# Side-chain replacements in a minibinder for an Amnibacterium acetyltransferase

The target, ribosomal-protein-serine acetyltransferase from Amnibacterium: MSSTAPLGAFFAHRCAEDVDLVLRELFTTVEMHELVVANLERLRRWEEWAQPEPTLPRTFEYTRRRLDDFVAGRALPCAIRFRGELVGAVELDIDPVASTGAIGVWVSADAEGRGVARSACEAVLDHAFGSARLTRVEARIATANTRSRRLAEQLGFTLEGTLRRAHQLGGEHHDLAVYGMLAEDREAVRSGARRTAA

The starting binder, an 83-residue helical protein: GDEDFIERRERPFEELLEMLSKLEDDDPDFAIEMLEDLLSWLEFMLERVEESDDEDNEELEEMLRKYIKKVKKMIRRIERRNR

Predicted complex (target, then binder):
Amino acid sequence: MSSTAPLGAFFAHRCAEDVDLVLRELFTTVEMHELVVANLERLRRWEEWAQPEPTLPRTFEYTRRRLDDFVAGRALPCAIRFRGELVGAVELDIDPVASTGAIGVWVSADAEGRGVARSACEAVLDHAFGSARLTRVEARIATANTRSRRLAEQLGFTLEGTLRRAHQLGGEHHDLAVYGMLAEDREAVRSGARRTAA
Amino acid sequence: GDEDFIERRERPFEELLEMLSKLEDDDPDFAIEMLEDLLSWLEFMLERVEESDDEDNEELEEMLRKYIKKVKKMIRRIERRNR
């Protein structure tokens, strides 16, 4: 079976019964913008990228740049659909020289607590260590963001350190927890030999 | 599958075109720039689909060609109205 998304430009993956990943595309701009606006207060709590006021042209331009990165092999920018509805995004940044990546995810309030973010991250990690052949994926999470830290730990990430005042939210600096996962850690998690408790 | 792929894009594509049509009234040059970026992406996608050996791609190719035609027509309309 081809392990690559067969078309690249038409990436789609069923993560779970009700959860699909699709490539974030220019024609999803309006839908994604509306989702960000509807969740803006929550997103601004933890996300630097959510601090500026969102606009449709900015969303379009961001999407175009992420797709350029995708074509260049430097990103996998996905949107998450739950029961057909757009509910969030999961993105993998790729450094092809280092063979390392960085993952980020968010879901709307309506999709919290249903395993959606976990399922999406699992699929991206399968891609990262499979077709993309990365040796390491990291996640940087505000230290106070306990929900996201718990997710990283449940996925099998290891806490590697804290970057002091590396994350700015609304004019205040916050610490970032750095989580890492190695390819061999992923193999152990997939076999069921190890699960990290929250 | 392929049907889910097409269904997930038709409504968002129409919504994007409607948004761009509304921008025409305020800033037609900017609307054209966004349409040209969309066109370039659609053409890239079609090229990737055509290079694939997957015979199940015929509906995807038709969808992409239809969208490309719509975008080109919209660009020409905006250019004629605002020159």
């Amino acid at each position: 079976m081809s392990s690559t998304a067969p078309l690249g430009a038409f990436f789609a993956h069923r993560c779970a019964e009700d959860v699909d990943l699709v490539l974030r595309e220019l024609f999803t701009t309006v839908e994604m913008h509306e989702l960000v606006v509807a969740n803006l207060e929550r997103l601004r709590r933890w996300e630097e990228w959510a601090q500026p006021e969102p606009t449709l042209p900015r969303t379009f331009e961001y999407t175009r740049r992420r797709l350029d990165d995708f074509v260049a092999g430097r990103a996998l920018p996905c949107a998450i659909r739950f029961r057909g509805e757009l509910v969030g995004a999961v993105e993998l940044d790729i450094d092809p020289v280092a063979s390392t990546g960085a993952i980020g995810v968010w879901v709307s309030a309506d999709a919290e607590g249903r395993g959606v973010a976990r399922s999406a991250c699992e699929a991206v990690l399968d891609h990262a260590f499979g077709s993309a052949r990365l040796t390491r994926v990291e996640a940087r999470i505000a230290t106070a963001n306990t929900r996201s830290r718990r997710l990283a730990e449940q996925l099998g990430f290891t806490l590697e350190g804290t970057l002091r005042r590396a994350h700015q939210l609304g004019g205040e600096h916050h610490d970032l927890a750095v989580y890492g996962m190695l390819a061999e850690d992923r193999e152990a998690v997939r076999s069921g030999a190890r699960r990290t408790a929250a | 599958g392929d049907e889910d792929f097409i269904e997930r894009r038709e409504r968002p594509f129409e919504e994007l075109l409607e948004m761009l049509s509304k921008l025409e009234d305020d800033d037609p040059d900017f609307a054209i720039e966004m349409l040209e970026d969309l066109l370039s992406w659609l053409e890239f996608m079609l090229e990737r689909v055509e290079e694939s050996d997957d015979e199940d791609n015929e509906e995807l190719e038709e969808m992409l060609r239809k969208y490309i035609k719509k975008v080109k027509k919209m660009i020409r309309r905006i250019e004629r109205r605002n020159r």

The site on the target combined loop residues A9, F10, E25, L26 and F27 with a helical surface that included V30, P57, F60, R64, L67 and V71. The binder approached it mainly through its first two helices. All structures and outcomes here reflect how a computer model saw the interface, and none was measured in a laboratory. Each mutant was made from and compared with the current lead, initially the starting binder.

## P12Y+M45E

Binder P12, in helix 1, rested on target F27, while binder M45, in helix 2, lay against target A9 and F10. Replacing both was predicted to be severely damaging. The mutant could not be placed reliably on the target. A carboxylate beside a phenyl ring is a plausible cause, although the bulky tyrosine may have contributed.

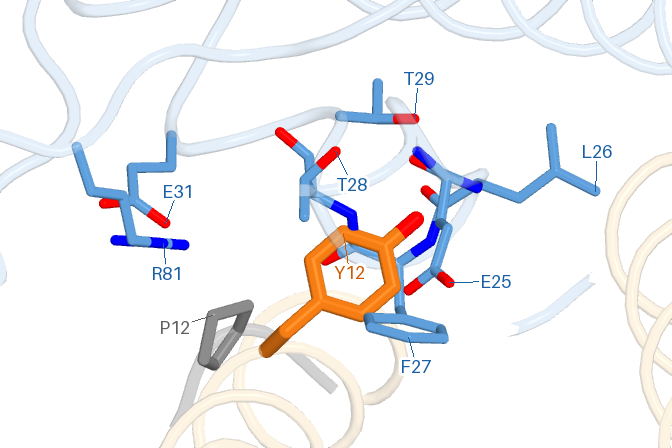
P12Y, laid onto the earlier design's pose near target F27, T28 and E31, with the old side chain gray, the new one orange and target residues blue. In every panel, a dashed line is a polar contact in that particular model; a bond that most other predictions lack is treated as absent in the text.

## R9L+F13I

Binder R9 touched target F10 and F27 and formed a salt bridge with target E25. Binder F13 also met that F27. The pair of replacements was predicted to be highly damaging, leaving no trustworthy binding geometry. Losing a charge pair and an aromatic contact together may have loosened helix 1, but the effects could not be separated.

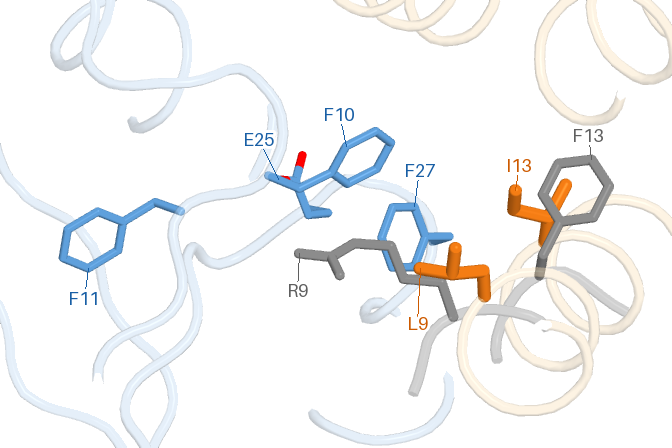
R9L+F13I with target F10, E25 and F27.

## F5N+L38M

The binder's F5 lay against target F10, and its L38 against target L26. The predicted effect was very damaging, and the binder's position became uncertain. Asparagine offers little nonpolar surface, and methionine is more flexible than leucine, so either could have weakened the fit.

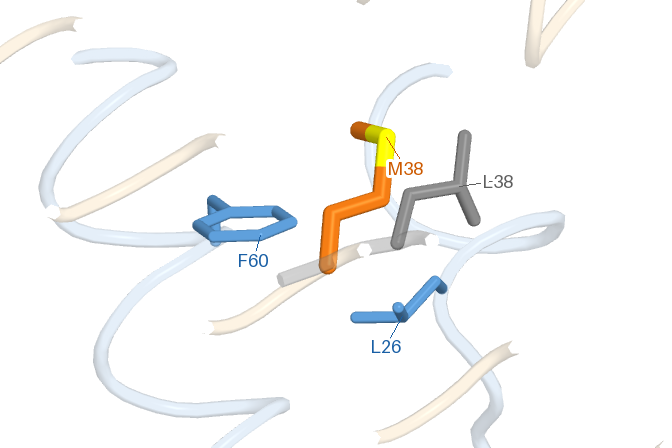
L38M beside target L26 and F60.

## R8Y+W41V

Binder R8 sat near the like charges of target R14 and R81, while binder W41 spanned target L26, L67 and V71. This mutant was also predicted to be severely damaging, with no credible arrangement of the complex. Valine probably could not fill the space of the indole ring, though the tyrosine's part was unknown.

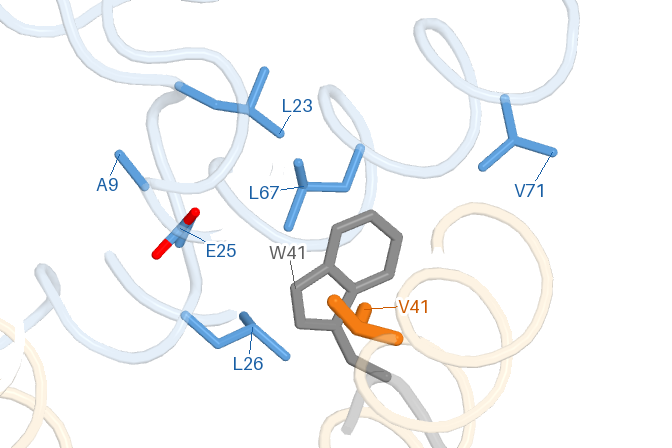
W41V among target L26, L67 and V71.

## M45Q

Binder M45, the partner of target A9 and F10, was replaced alone. Glutamine was predicted to be highly damaging, and no dependable complex emerged. The two side chains are similar in length, which suggested that this position needed a nonpolar tip. That reading also fitted the earlier mutant containing M45E.

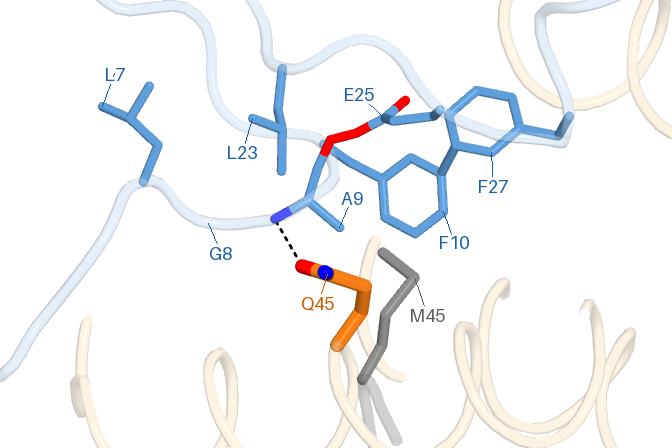
M45Q near target A9 and F10.

## P12S+R48N

Binder P12 contacted target F27, whereas binder R48 only grazed target L7 and G8. The combination was predicted to be advantageous and became the current lead.

Binder S12 kept the contact with target F27 and added a hydrogen bond to target E31, while N48 had no steady partner. The binder shifted, bringing its R8 against target G84 and parting its F5 from target F10, its L16 from target F27 and its M45 from target A9. The hydrogen bond may have helped, as may removing a proline from a helix, but neither replacement was tested alone.

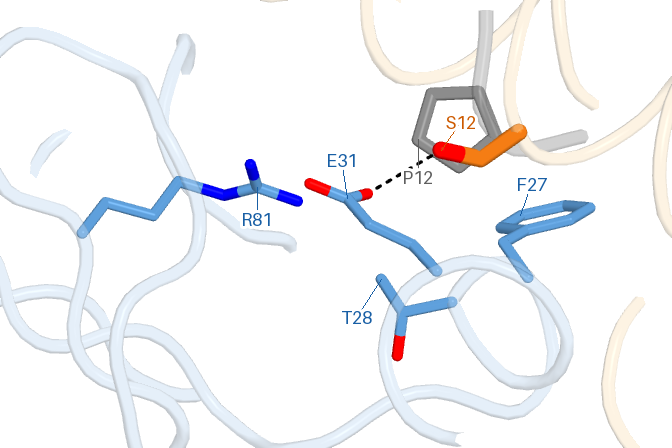
P12S with target F27, T28 and E31.

## R8Q

Binder R8 now leaned on target G84 and hydrogen-bonded to its backbone, still close to the positive target R81. Glutamine was predicted to be tolerated, with no real change, so the current lead stood. Binder Q8 touched both target residues and hydrogen-bonded to R81. Relief of the repulsion may have been offset by loss of the backbone bond.

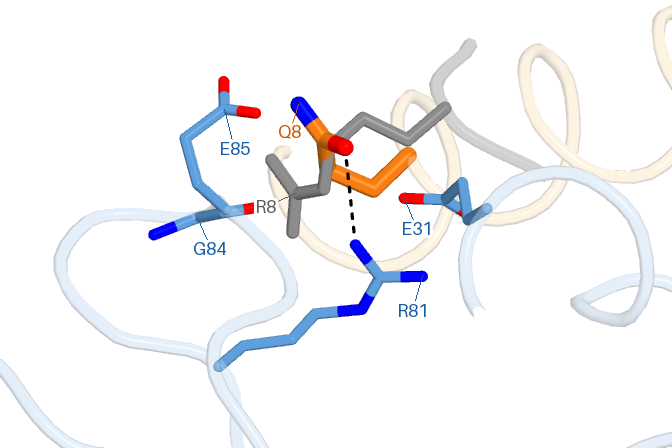
R8Q beside target R81 and G84.

## F5R+L38Q

Binder F5 no longer had a steady partner, but binder L38 still touched target L26. A large damaging effect was predicted, and the mutant found no convincing position. An amide facing the target's leucine was the likelier cause, although the added charge at binder position 5 could not be excluded.

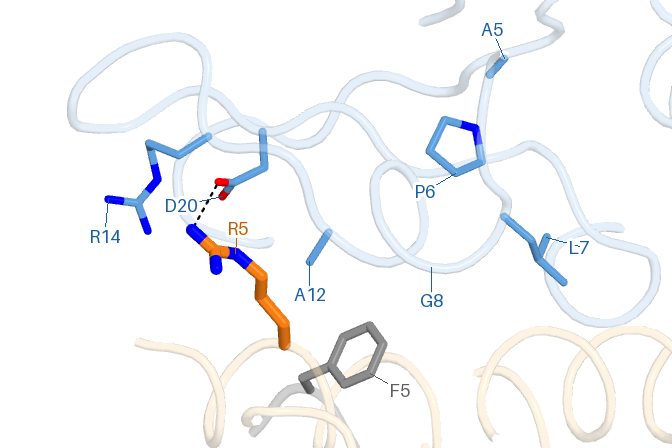
F5R near target L7, A12, R14 and D20.

## R9K+F44M

Binder R9 paired with target E25 and lay along target F27, while binder F44 covered target V71. These conservative replacements were predicted to be damaging. The lysine and methionine kept the same partners, and binder R8 slipped off target G84. So small a change in contacts did not clearly explain the decline.

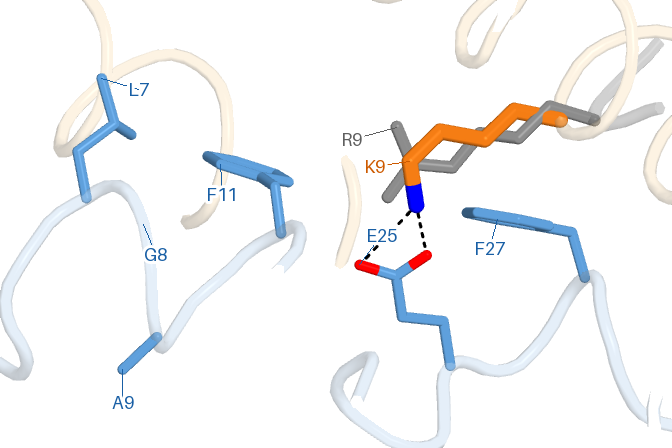
R9K with target E25 and F27.

## F30T

Binder F30, in helix 2, rested against target P57. Threonine was predicted to be strongly advantageous, and this mutant became the current lead.

Binder T30 still touched target P57. Elsewhere, binder S12 reached target T28 and binder R9 settled against target E25, while binder E15 approached the like charge of target E34. Binder R8 and D37 lost their packing against target G84 and R64, respectively. The gain belonged to this single replacement, but the contacts did not make its cause obvious. Perhaps a smaller side chain let the helices seat more comfortably.

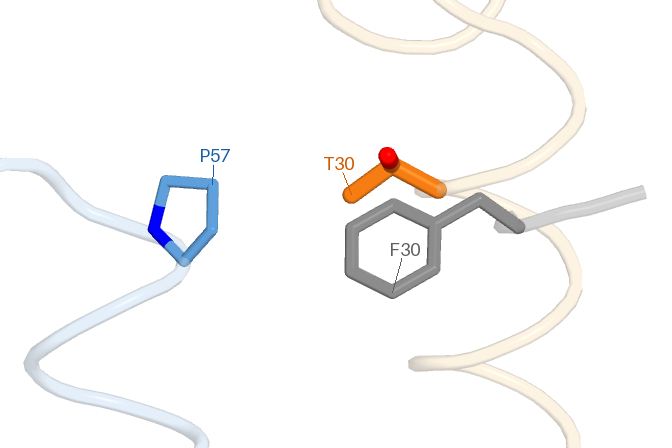
F30T next to target P57.

## F5L+L38F

In the current lead, binder F5 remained free and binder L38 nestled among target L26, F27 and F60. The double replacement was predicted to be damaging. Binder L5 found no partner, F38 kept the leucine's neighbors, and binder R9 lost its packing against target E25. The larger ring may have fitted less well despite being hydrophobic, though position 5 could also have mattered.

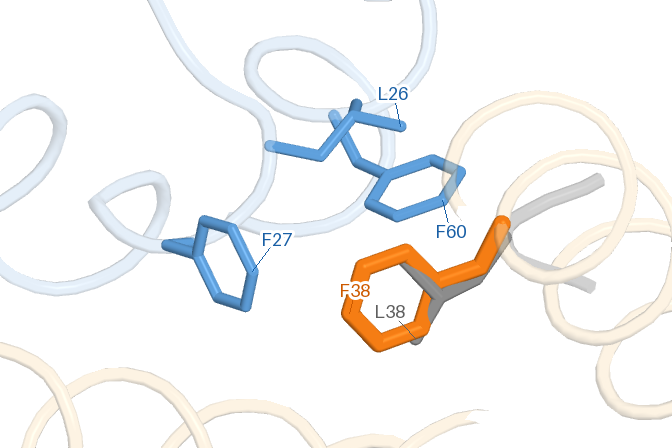
L38F among target L26, F27 and F60.

## M34P+L38V

Binder M34 lay across target P57 and F60, one helical turn from binder L38 and its target partners L26, F27 and F60. Here the prediction was severely damaging. Binder P34 lost target P57, binder V38 lost target F27, and the whole binder moved, also separating its T30 from target P57. Proline interrupts backbone hydrogen bonding and valine favors helices less than leucine, so helix 2 probably suffered in both shape and reach.

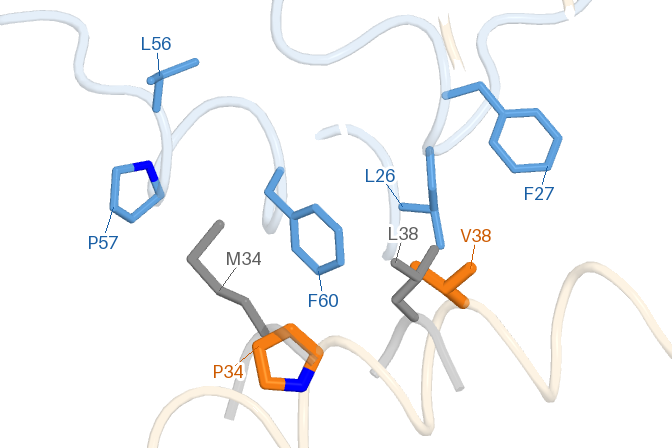
M34P+L38V with target L26, F27, P57 and F60.

## V49L

Binder V49 had touched target F10 at the start but by now made no steady contact. Leucine was predicted to be tolerated, with essentially no effect, and was not carried forward. It did not engage the target either, which probably explained the indifference.

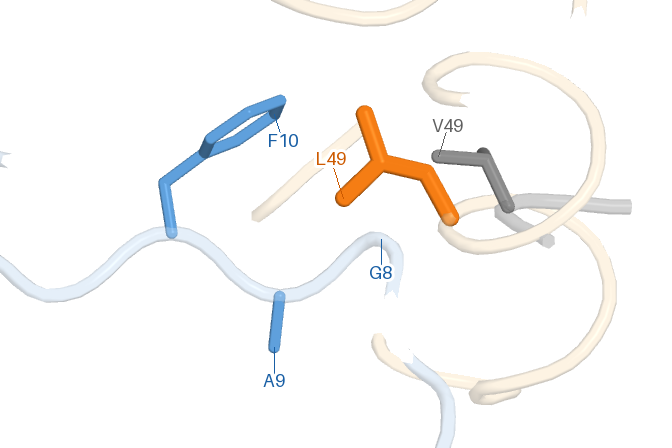
V49L near target G8, A9 and F10.

## R8I+S12H

Binder R8 was still near target R81, and binder S12 touched target F27 and T28. Together the replacements were predicted to be damaging. Binder I8 had no lasting contact, while H12 retained the serine's partners and hydrogen-bonded to target E31. These apparently favorable contacts did not account for the result.

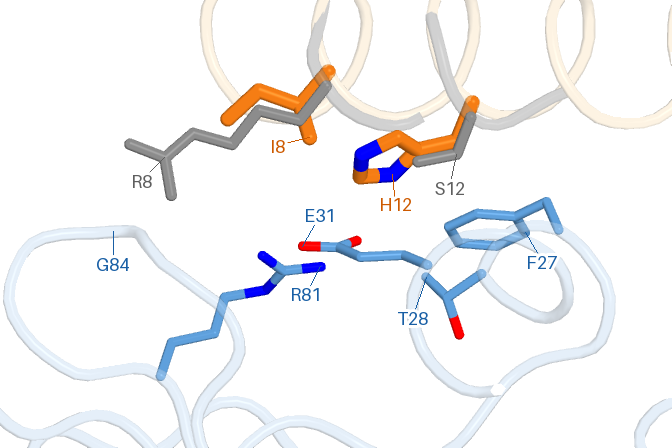
R8I+S12H with target F27, T28, E31 and R81.

## S12R+F44I

Binder S12 sat against target F27 and T28, and binder F44 against target V71. The pair was predicted to be tolerated, roughly matching the current lead without displacing it. Binder R12 exchanged target T28 for a salt bridge with target E31, while binder I44 left target V71 and merely brushed target R64. A gain at one position may have balanced a loss at the other, or both may have mattered little.

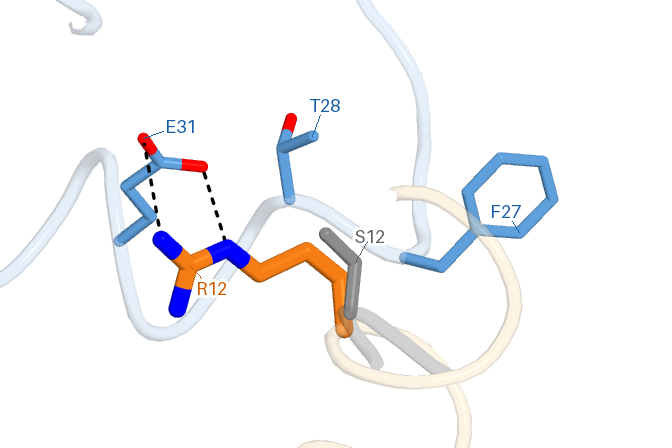
S12R with target F27, T28 and E31.

## R9Q+E15K

Binder R9 held its salt bridge to target E25 and touched target F27. Binder E15 lay on target V30, close to the negative target E34. This combination was predicted to be advantageous and became the current lead.

Binder K15 kept target V30 and formed a salt bridge with target E34. Binder Q9 kept target F27 but released target E25, which accepted a hydrogen bond from binder W41. Target F27 regained binder L16 while losing binder L42 and M63. Turning repulsion into attraction was the likeliest benefit, although the charge reversal was never tested alone. The salt bridge at position 9 appeared dispensable in this setting.

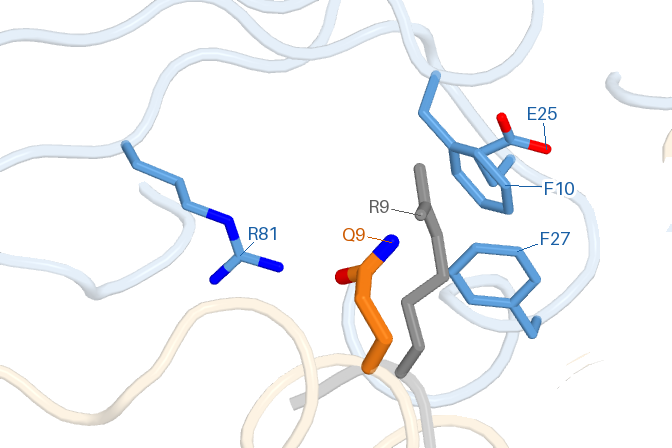
R9Q with target F10, E25 and F27.

## S12Q+L38N

Binder S12 touched target F27 and T28 and hydrogen-bonded to target E31, while binder L38 lay against target L26 and F60. The replacements were predicted to be heavily damaging. Binder Q12 kept the hydrogen bond but lost target T28. Binder N38 scarcely reached the leucine's partners, and binder T30 and M34 both left target P57. A short polar side chain at position 38 probably undermined the seating of helix 2.

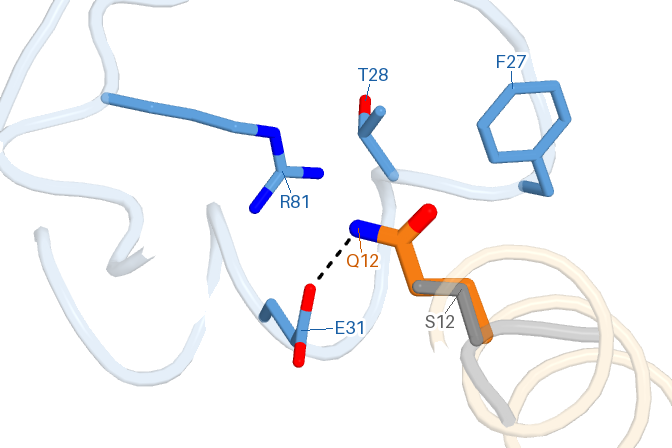
S12Q with target F27, T28 and E31.

## The final design

The best design carried R9Q+P12S+E15K+F30T+R48N. Its interface was modelled with confidence and was predicted to be far better than that of the starting binder.

Final sequence: GDEDFIERQERSFEKLLEMLSKLEDDDPDTAIEMLEDLLSWLEFMLENVEESDDEDNEELEEMLRKYIKKVKKMIRRIERRNR

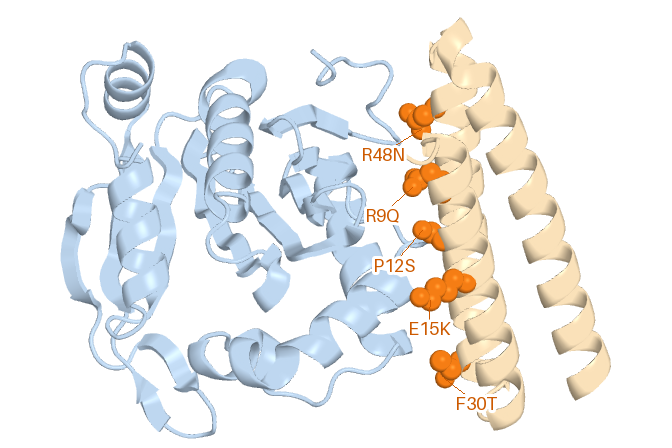
The final complex, with the target pale blue, the binder pale orange and side chains that differ from the start as orange spheres.

## What the predictions favored

The predictions favored a nonpolar face on helix 2, with binder M34 and L38 over target P57, F60 and L26, and binder W41 across target L26, L67 and V71. Binder M45 met target F10, supported by L60, M63 and L64 from helix 3. Methionine at 45 had direct support, since glutamine alone was highly damaging. Every mutant altering L38 was also predicted to be damaging, although each carried a second replacement. Beside target P57, threonine at binder position 30 was strongly preferred to phenylalanine.

On helix 1, the favored arrangement placed binder Q9, F13 and L16 around target F27, with polar partners for the nearby acids: serine at 12 for target E31 and lysine at 15 for target E34. Those polar choices were supported only as parts of pairs. Binder positions 8 and 49 accepted glutamine and leucine, respectively, without benefit.

The changes to avoid, on this computed evidence, were polar side chains at binder position 45 and probably 38, a small residue in place of W41, and proline within helix 2. An added hydrogen bond or salt bridge did not by itself ensure a better predicted interface.